# Shaping a nanobody interface against UPF0250 protein AAW31_11385

The target, UPF0250 protein AAW31_11385 from Betaproteobacteria (possibly one domain of it): MTEQPSLIEYPCDFPIKIMGRAQQGFTETVLNIVKTHAPDFEESALEVRASKNGNYLCITCTIWAVSRAQLDALYQELHDHPMVMLVF

The starting binder, a 126-residue nanobody: EVQLLESGGGEVQPGGSLRLSCAASGFTSGPPVLSWYRQAPGKQREWVSTILVTGFARYAESVKGRFTISRDNAKNTLYLQMSSLRAEDTAVYYCAAETLEEDPYDPGLFEPFVYWGQGTLVTVKP

Folding the sequences together gives this model.
Amino acid sequence: MTEQPSLIEYPCDFPIKIMGRAQQGFTETVLNIVKTHAPDFEESALEVRASKNGNYLCITCTIWAVSRAQLDALYQELHDHPMVMLVF
Amino acid sequence: EVQLLESGGGEVQPGGSLRLSCAASGFTSGPPVLSWYRQAPGKQREWVSTILVTGFARYAESVKGRFTISRDNAKNTLYLQMSSLRAEDTAVYYCAAETLEEDPYDPGLFEPFVYWGQGTLVTVKP
């Protein structure tokens, strides 16, 4: 007996966390990538946290995700960027 | 406490297949990013593949088309199906879980952690 795995139901609000080294341009770079794939994302919704020692930043973006293809493309571009260390 | 336990390694002929498993437990700070890494003798540990909780997968160029990462969320188990194995795939394979944990003294701060399994050896005979 095969059970189908749980699937994301689109459209939905989808939170994404992006971590990288604390450096100039990191936040702007992440914002630009996110807006490419989710043009309705507002800059005011961008949340930024620092690591305890200040070496890393984590950006949280909640986007209006409309398809698996959209999320795949966004995650791929984020993961491919040299400033981005982790995407959750 | 976080625990990662790999299994499924062994010896295989070139062109053969193996399926690695990683039992994961103990996560309390949200869904981790789960990955496979490998380390060949005398080399640095290298990334092989990552799968998100959503099922989306990425692969190192060297393994694309040959390896398939998957996860079973009900069993909390990560898999790596390896096929068309080559001598250069010989390595110890590690399951890794990457998390962002809130600082217990200042919850506005975070700390990245990587949890590692003990590894399982894959040997592709010459």
């Amino acid at each position: 007996m095969t059970e189908q795995p749980s699937l994301i139901e689109y459209p939905c609000d989808f939170p994404i966390k992006i971590m990288g080294r604390a450096q100039q341009g990191f936040t702007e770079t992440v914002l630009n990538i996110v807006k490419t794939h989710a043009p309705d994302f507002e800059e005011s919704a961008l949340e930024v946290r620092a690591s305890k020692n200040g070496n890393y930043l984590c950006i949280t973006c909640t986007i209006w995700a409309v398809s698996r293809a959209q999320l795949d493309a966004l995650y791929q571009e984020l993961h491919d960027h040299p400033m981005v260390m982790l995407v959750f | 406490e976080v625990q990662l336990l790999e299994s499924g390694g062994g010896e295989v002929q070139p062109g053969g297949s193996l399926r690695l498993s990683c039992a994961a437990s103990g996560f309390t700070s949200g869904p981790p990013v789960l990955s496979w890494y490998r380390q060949a003798p005398g080399k640095q540990r290298e990334w092989v593949s990552t799968i998100l909780v959503t099922g989306f997968a990425r692969y190192a160029e060297s393994v694309k088309g040959r390896f398939t990462i998957s996860r079973d969320n009900a069993k909390n188990t990560l898999y790596l199906q390896m096929s068309s194995l080559r001598a250069e795939d010989t390595a110890v394979y590690y399951c890794a879980a990457e998390t962002l944990e809130e600082d217990p003294y200042d919850p506005g701060l975070f700390e990245p952690f990587v949890y590692w399994g003990q590894g399982t050896l894959v040997t592709v005979k010459p």

The site combined helix residues, including Arg68, Asp72, Tyr75, Gln76 and His79, with strand residues, including Phe14, Lys17, Met19, Arg49, Ala50, Tyr56 to Cys58 and Leu86 to Phe88. Target loops added Pro5, Ile8, Ser51 and Lys52. Numbering runs sequentially along each chain, without an antibody scheme.

All structures and binding outcomes were computed predictions, not measurements. Each step made one change to the running best, initially the starting nanobody.

## 1. T54V

Let's talk about T54V, which left predicted binding about the same. In CDR2, Thr54 lay against target Ile8 and Phe14. Valine, similar in shape but lacking the hydroxyl, kept Phe14 and exchanged Ile8 for Tyr75. The hydroxyl seemed dispensable, but with nothing gained, threonine stayed.

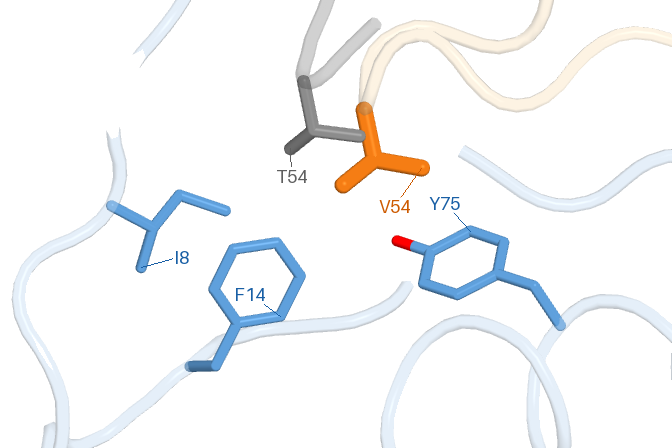
T54V with target Ile8, Phe14 and Tyr75, showing the old side chain in gray, the new in orange and target residues in blue. These views use one predicted model apiece and draw its polar contacts as dashes; some don't hold up in repeat predictions, and the text doesn't count them.

## 2. P112G

With P112G, predicted binding weakened. Pro112 in CDR3 had rested on target Met19 and Tyr56, whereas the glycine variant could not be placed reliably. Glycine removes both a nonpolar ring and a backbone restraint, and either loss may have mattered.

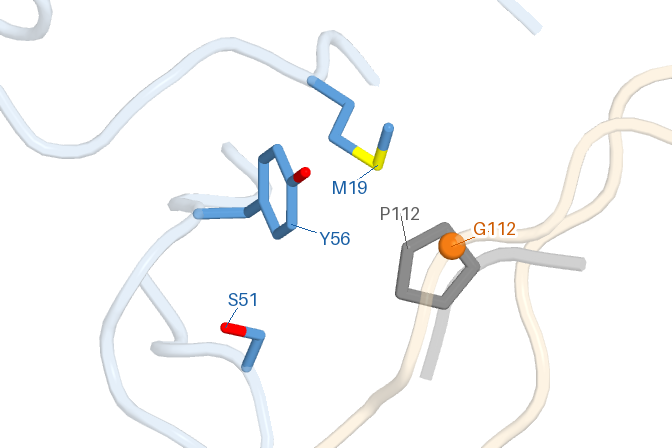
P112G with target Met19, Ser51 and Tyr56.

## 3. L52A

Here L52A was examined, and it enhanced modelled binding. Both side chains at this CDR2 position touched target Tyr75. Elsewhere, the backbone of binder Gly55 gained a hydrogen bond to target Arg68, while binder Arg58 lost its salt bridge to target Asp80. The smaller residue may have let CDR2 settle more comfortably against the helix. L52A entered the running best.

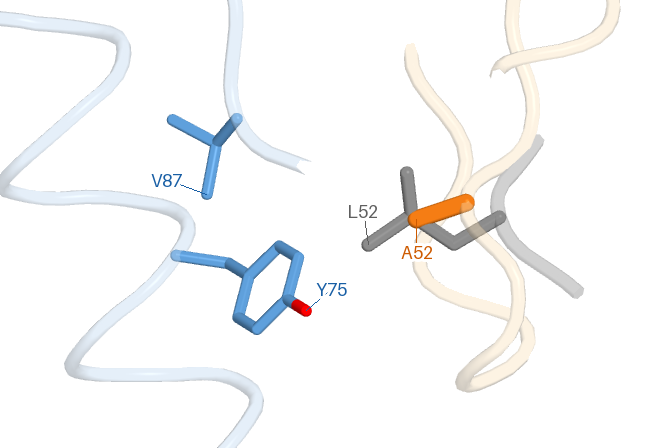
L52A with target Tyr75 and Val87.

## 4. E98V

Consider E98V, which made little difference to predicted binding. Glu98 in CDR3 contacted target Leu86, and valine reached Phe88 as well, although binder Gly55 lost its bond to target Arg68. A hydrophobic residue beside hydrophobic partners brought no net benefit, so glutamate remained.

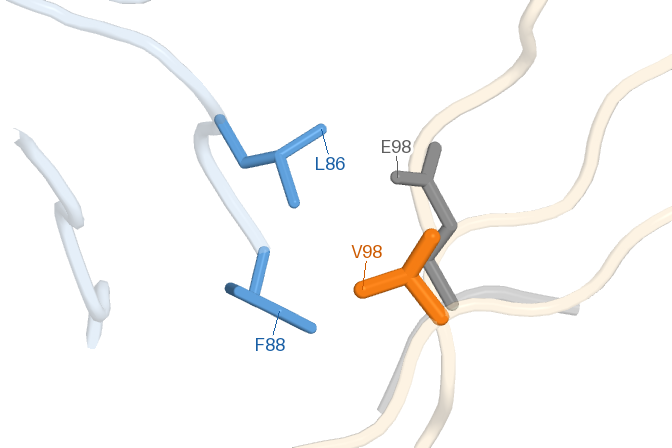
E98V with target Leu86 and Phe88.

## 5. A57T

With A57T, computed binding fell. Neither residue at this CDR2 position made lasting contact with the target, so the contacts did not explain the loss. The branched threonine might have disturbed the loop's own shape.

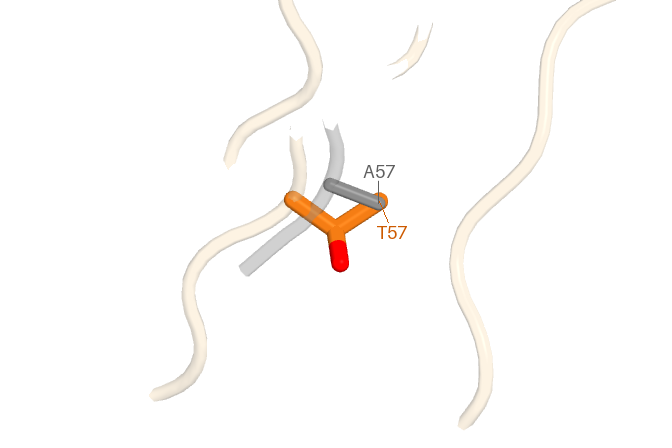
A57T, with no target residue near enough to draw.

## 6. P112Y

Here P112Y was tested, and predicted binding improved. Tyrosine kept proline's contacts with target Met19 and Tyr56 and extended to Leu86, so its broad ring probably covered this largely nonpolar patch better. The gain came despite the loss of the bond between binder Gly55 and target Arg68. P112Y joined L52A in the running best.

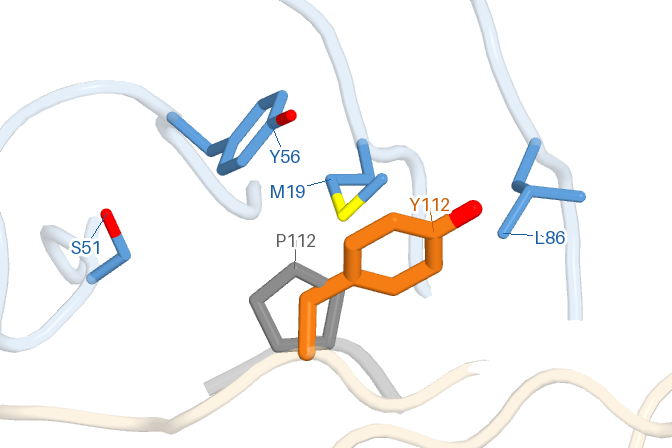
P112Y with target Met19, Ser51, Tyr56 and Leu86.

## 7. E98T

Let's turn to E98T, which left modelled binding essentially unchanged. Like valine, threonine touched target Phe88 as well as Leu86. Target Lys17 gained a contact with binder Leu100 and a salt bridge with binder Glu102, but binder Tyr112 lost touch with target Leu86. These shifts may have offset one another, and the change was not kept.

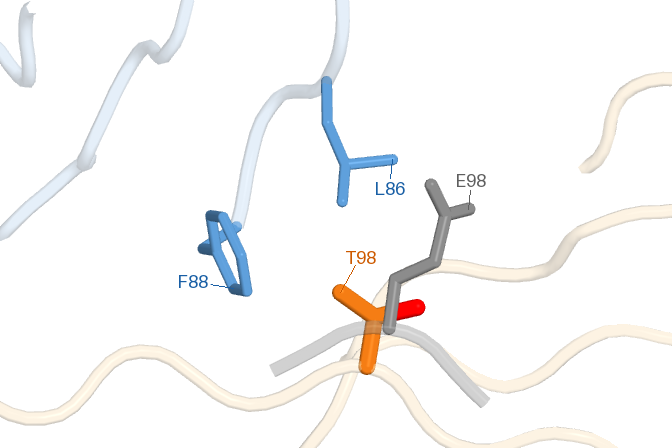
E98T with target Leu86 and Phe88.

## 8. A52K

With A52K, predicted binding weakened sharply. Alanine had sat against target Tyr75; lysine met Val87 instead, and binder Phe56 lost contact with target His79. A long, charged side chain probably fitted poorly here, consistent with the earlier preference for alanine over leucine.

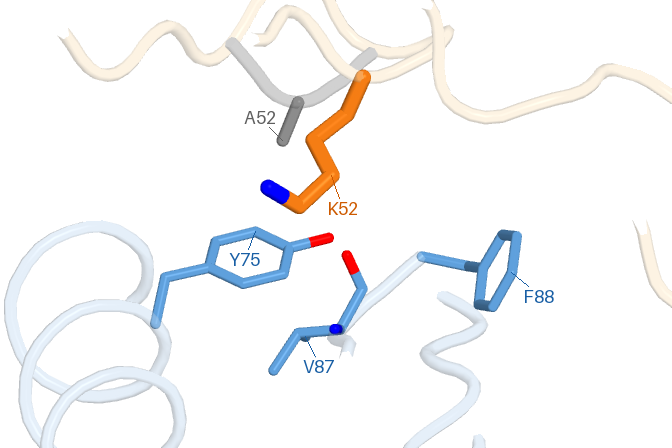
A52K with target Tyr75, Val87 and Phe88.

## 9. F110Y

Here F110Y was examined, and it diminished computed binding. Phe110 in CDR3 nestled among target Met19, Arg49 to Ser51 and Tyr56 to Cys58, with main-chain hydrogen bonds to Ala50 and Lys52. Tyrosine preserved those bonds but lost target Tyr56, while binder Tyr112 lost target Tyr56 and Leu86. The pocket seemed to accommodate the added hydroxyl poorly.

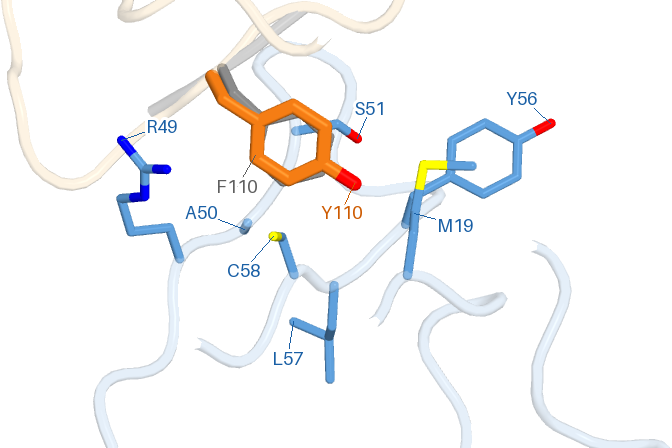
F110Y with target Met19, Arg49 to Ser51 and Tyr56 to Cys58.

## 10. F56Y

Take F56Y, which did not appreciably alter predicted binding. Phe56 in CDR2 lay along target Asp72, Tyr75, Gln76 and His79, and tyrosine did the same. This fairly polar helix face apparently tolerated a hydroxyl without rewarding it. Phenylalanine stayed.

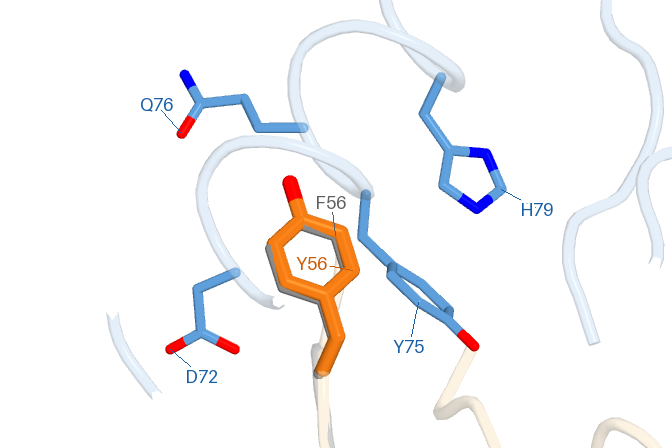
F56Y with target Asp72, Tyr75, Gln76 and His79.

## 11. E98D

With E98D, predicted binding improved. Aspartate retained the negative charge and the contact with target Leu86 on a shorter side chain. Binder Gly55 regained its bond to target Arg68, and binder Leu100 reached target Lys17.

Shortening alone was an unlikely explanation, since valine and threonine had not helped, and the Lys17 contact had appeared before without a gain. A residue both short and acidic may have seated the loop better. E98D was carried forward with L52A/P112Y.

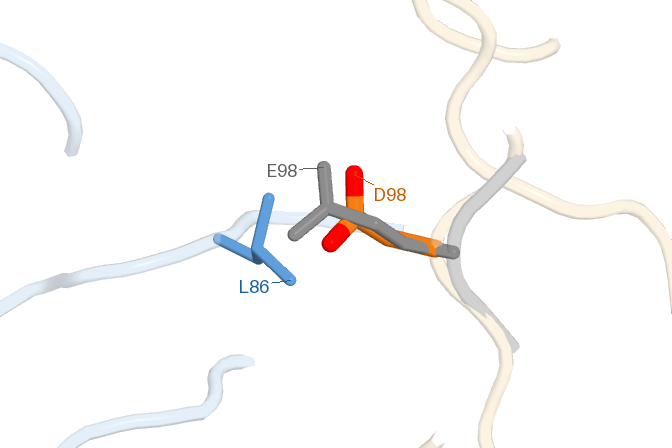
E98D with target Leu86.

## 12. G108E

Here G108E was tested, and modelled binding was largely unaffected. Gly108 in CDR3 only grazed target Arg49 and Ala50, as did glutamate. No salt bridge formed with that arginine, a reminder that nearby opposite charges need not pair. Glycine was retained.

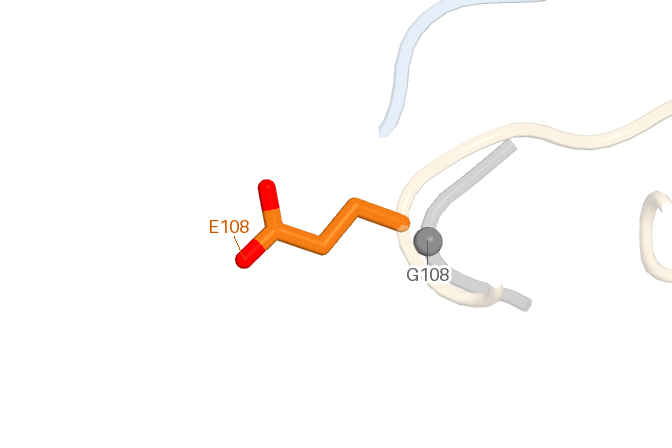
G108E, with no target residue close enough to show.

## 13. F110Y

Let's revisit F110Y, which again hurt predicted binding, now with Asp98 in the binder. The main-chain bonds survived, but the ring lost target Tyr56 and Leu57. Binder Val33 also lost target Leu86, and binder Leu100 lost target Met19. The same outcome in both backgrounds strengthened the inference that this pocket preferred a plain phenyl ring.

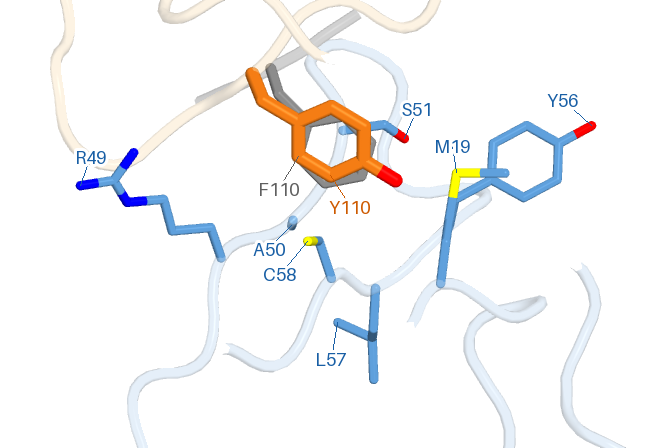
F110Y with target Met19, Arg49 to Ser51 and Tyr56 to Cys58.

## 14. F56K

With F56K, computed binding weakened. The binder's ring had covered target Asp72, Tyr75, Gln76 and His79, whereas lysine merely brushed Glu3, Arg68, Asp72 and Gln76. Any attraction to the acidic residues apparently could not replace a flat surface lying along the helix.

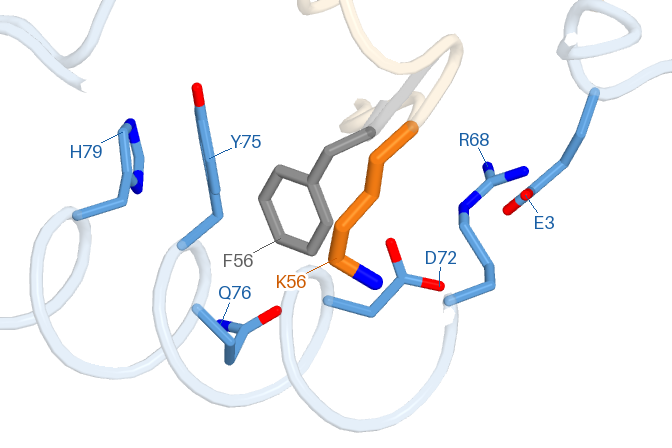
F56K with target Glu3, Arg68, Asp72, Tyr75, Gln76 and His79.

## 15. G108D

Here G108D was examined, and predicted binding stayed level. Like glycine and glutamate, aspartate only skimmed target Arg49 and Ala50, and nothing shifted elsewhere. The position seemed peripheral, and the change was set aside.

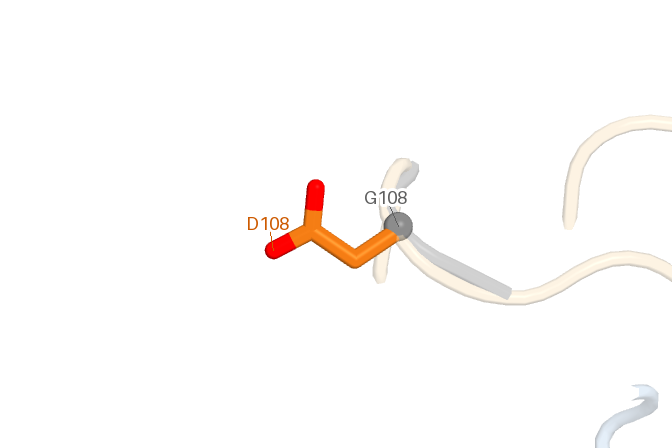
G108D, with no target residue near enough to draw.

## 16. S29G

Consider S29G, which had no clear effect on modelled binding. Neither serine nor glycine at this CDR1 position engaged the target consistently. Elsewhere, binder Arg58 gained a hydrogen bond to target His79, while binder Gly55 lost its bond to target Arg68. Serine remained.

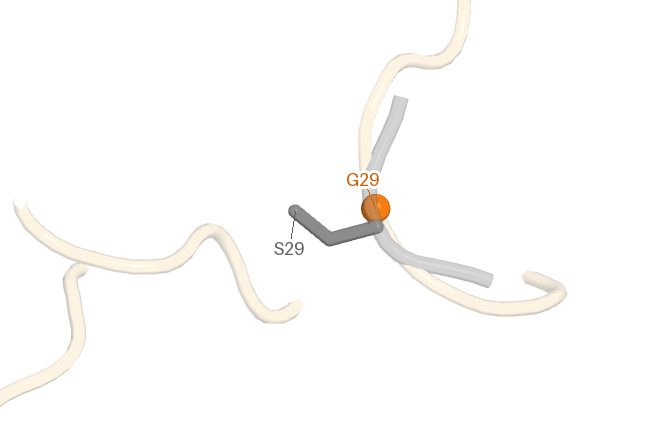
S29G, with no target residue close enough to show.

## 17. R58Q

With R58Q, predicted binding held steady. Arg58 in CDR2 leaned on target His79; glutamine kept that contact and added a hydrogen bond, while binder Gly55 lost its bond to target Arg68. The positive charge appeared unnecessary here, but the running best kept arginine.

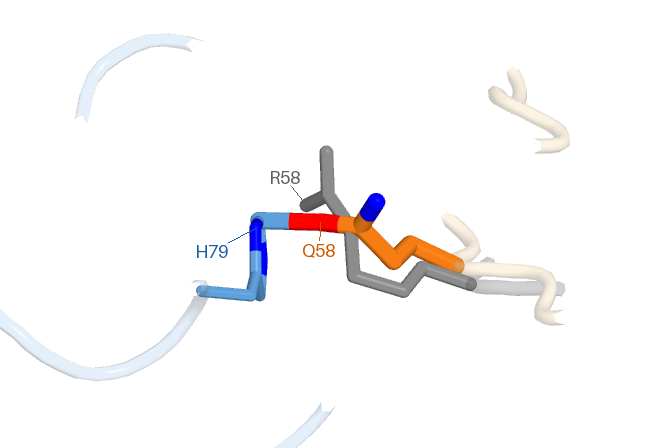
R58Q with target His79.

## 18. Y112L

Here Y112L was tested, and it reduced computed binding. Leucine still touched target Met19 and Leu86 but no longer reached target Tyr56. Binder Asp98 gained target Phe88, while binder Val33 and Leu100 lost target Leu86 and Met19, respectively. Hydrophobicity alone seemed no substitute for the reach and flat shape of tyrosine.

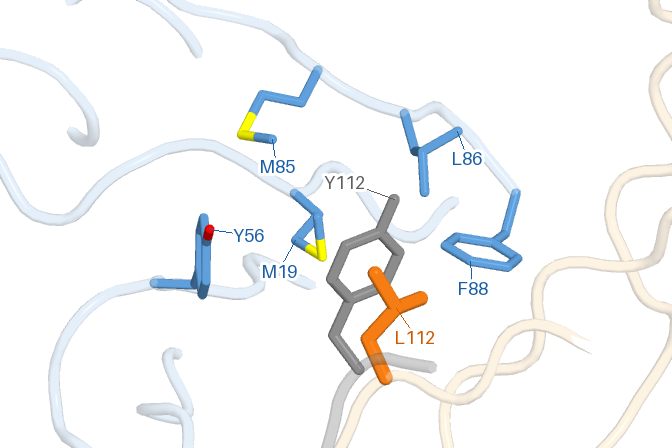
Y112L with target Met19, Tyr56, Met85, Leu86 and Phe88.

## 19. D103T

Let's talk about D103T, which left predicted binding about the same. Asp103 in CDR3 formed a salt bridge with target Lys52. Threonine stayed in contact without the charge pairing, and binder Gly55 lost its bond to target Arg68. The salt bridge probably contributed little, as is common where water competes for the charges. The change was not adopted.

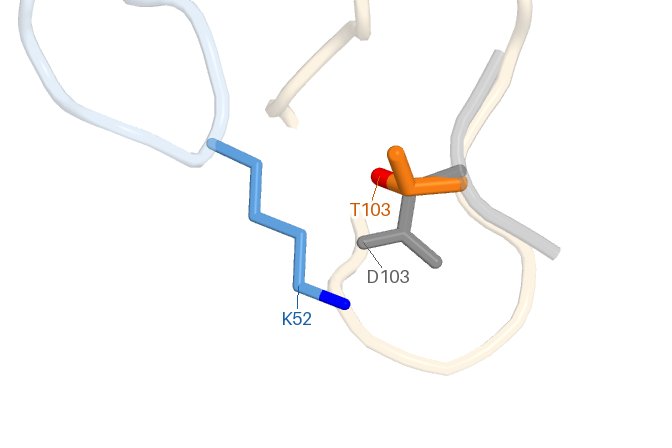
D103T with target Lys52.

## The resulting design and the target's preferences

The best design overall carried L52A/E98D/P112Y: EVQLLESGGGEVQPGGSLRLSCAASGFTSGPPVLSWYRQAPGKQREWVSTIAVTGFARYAESVKGRFTISRDNAKNTLYLQMSSLRAEDTAVYYCAADTLEEDPYDPGLFEYFVYWGQGTLVTVKP

Its predicted binding was far better than that of the starting nanobody, although confidence in the modelled interface was moderate.

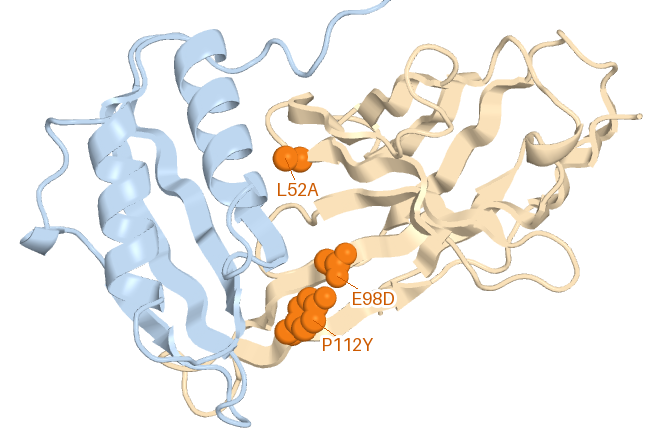
The whole final complex, with the target in pale blue, the binder in pale orange and side chains that differ from the start as orange spheres.

On the target's strands, the predictions favored aromatic side chains from CDR3: phenylalanine at 110, in the pocket around target Met19 and Cys58, and tyrosine at 112, spanning target Met19, Tyr56 and Leu86. At binder position 98, aspartate did best of the residues tried. Binder Val33 and Leu100 also covered the strands, though neither was varied.

On the helical side, the predictions favored a small alanine at binder position 52, against target Tyr75, and an aromatic ring at 56, either phenylalanine or tyrosine. Binder positions 29, 54, 58, 103 and 108 tolerated the changes tried, and individual polar bonds came and went without reliably tracking the outcome.

By these predictions, the binder should avoid lysine at 52 above all, along with lysine at 56, threonine at 57, tyrosine at 110, and glycine or leucine at 112. Side chains of the right size and shape appeared to matter more to this target than added charge pairs.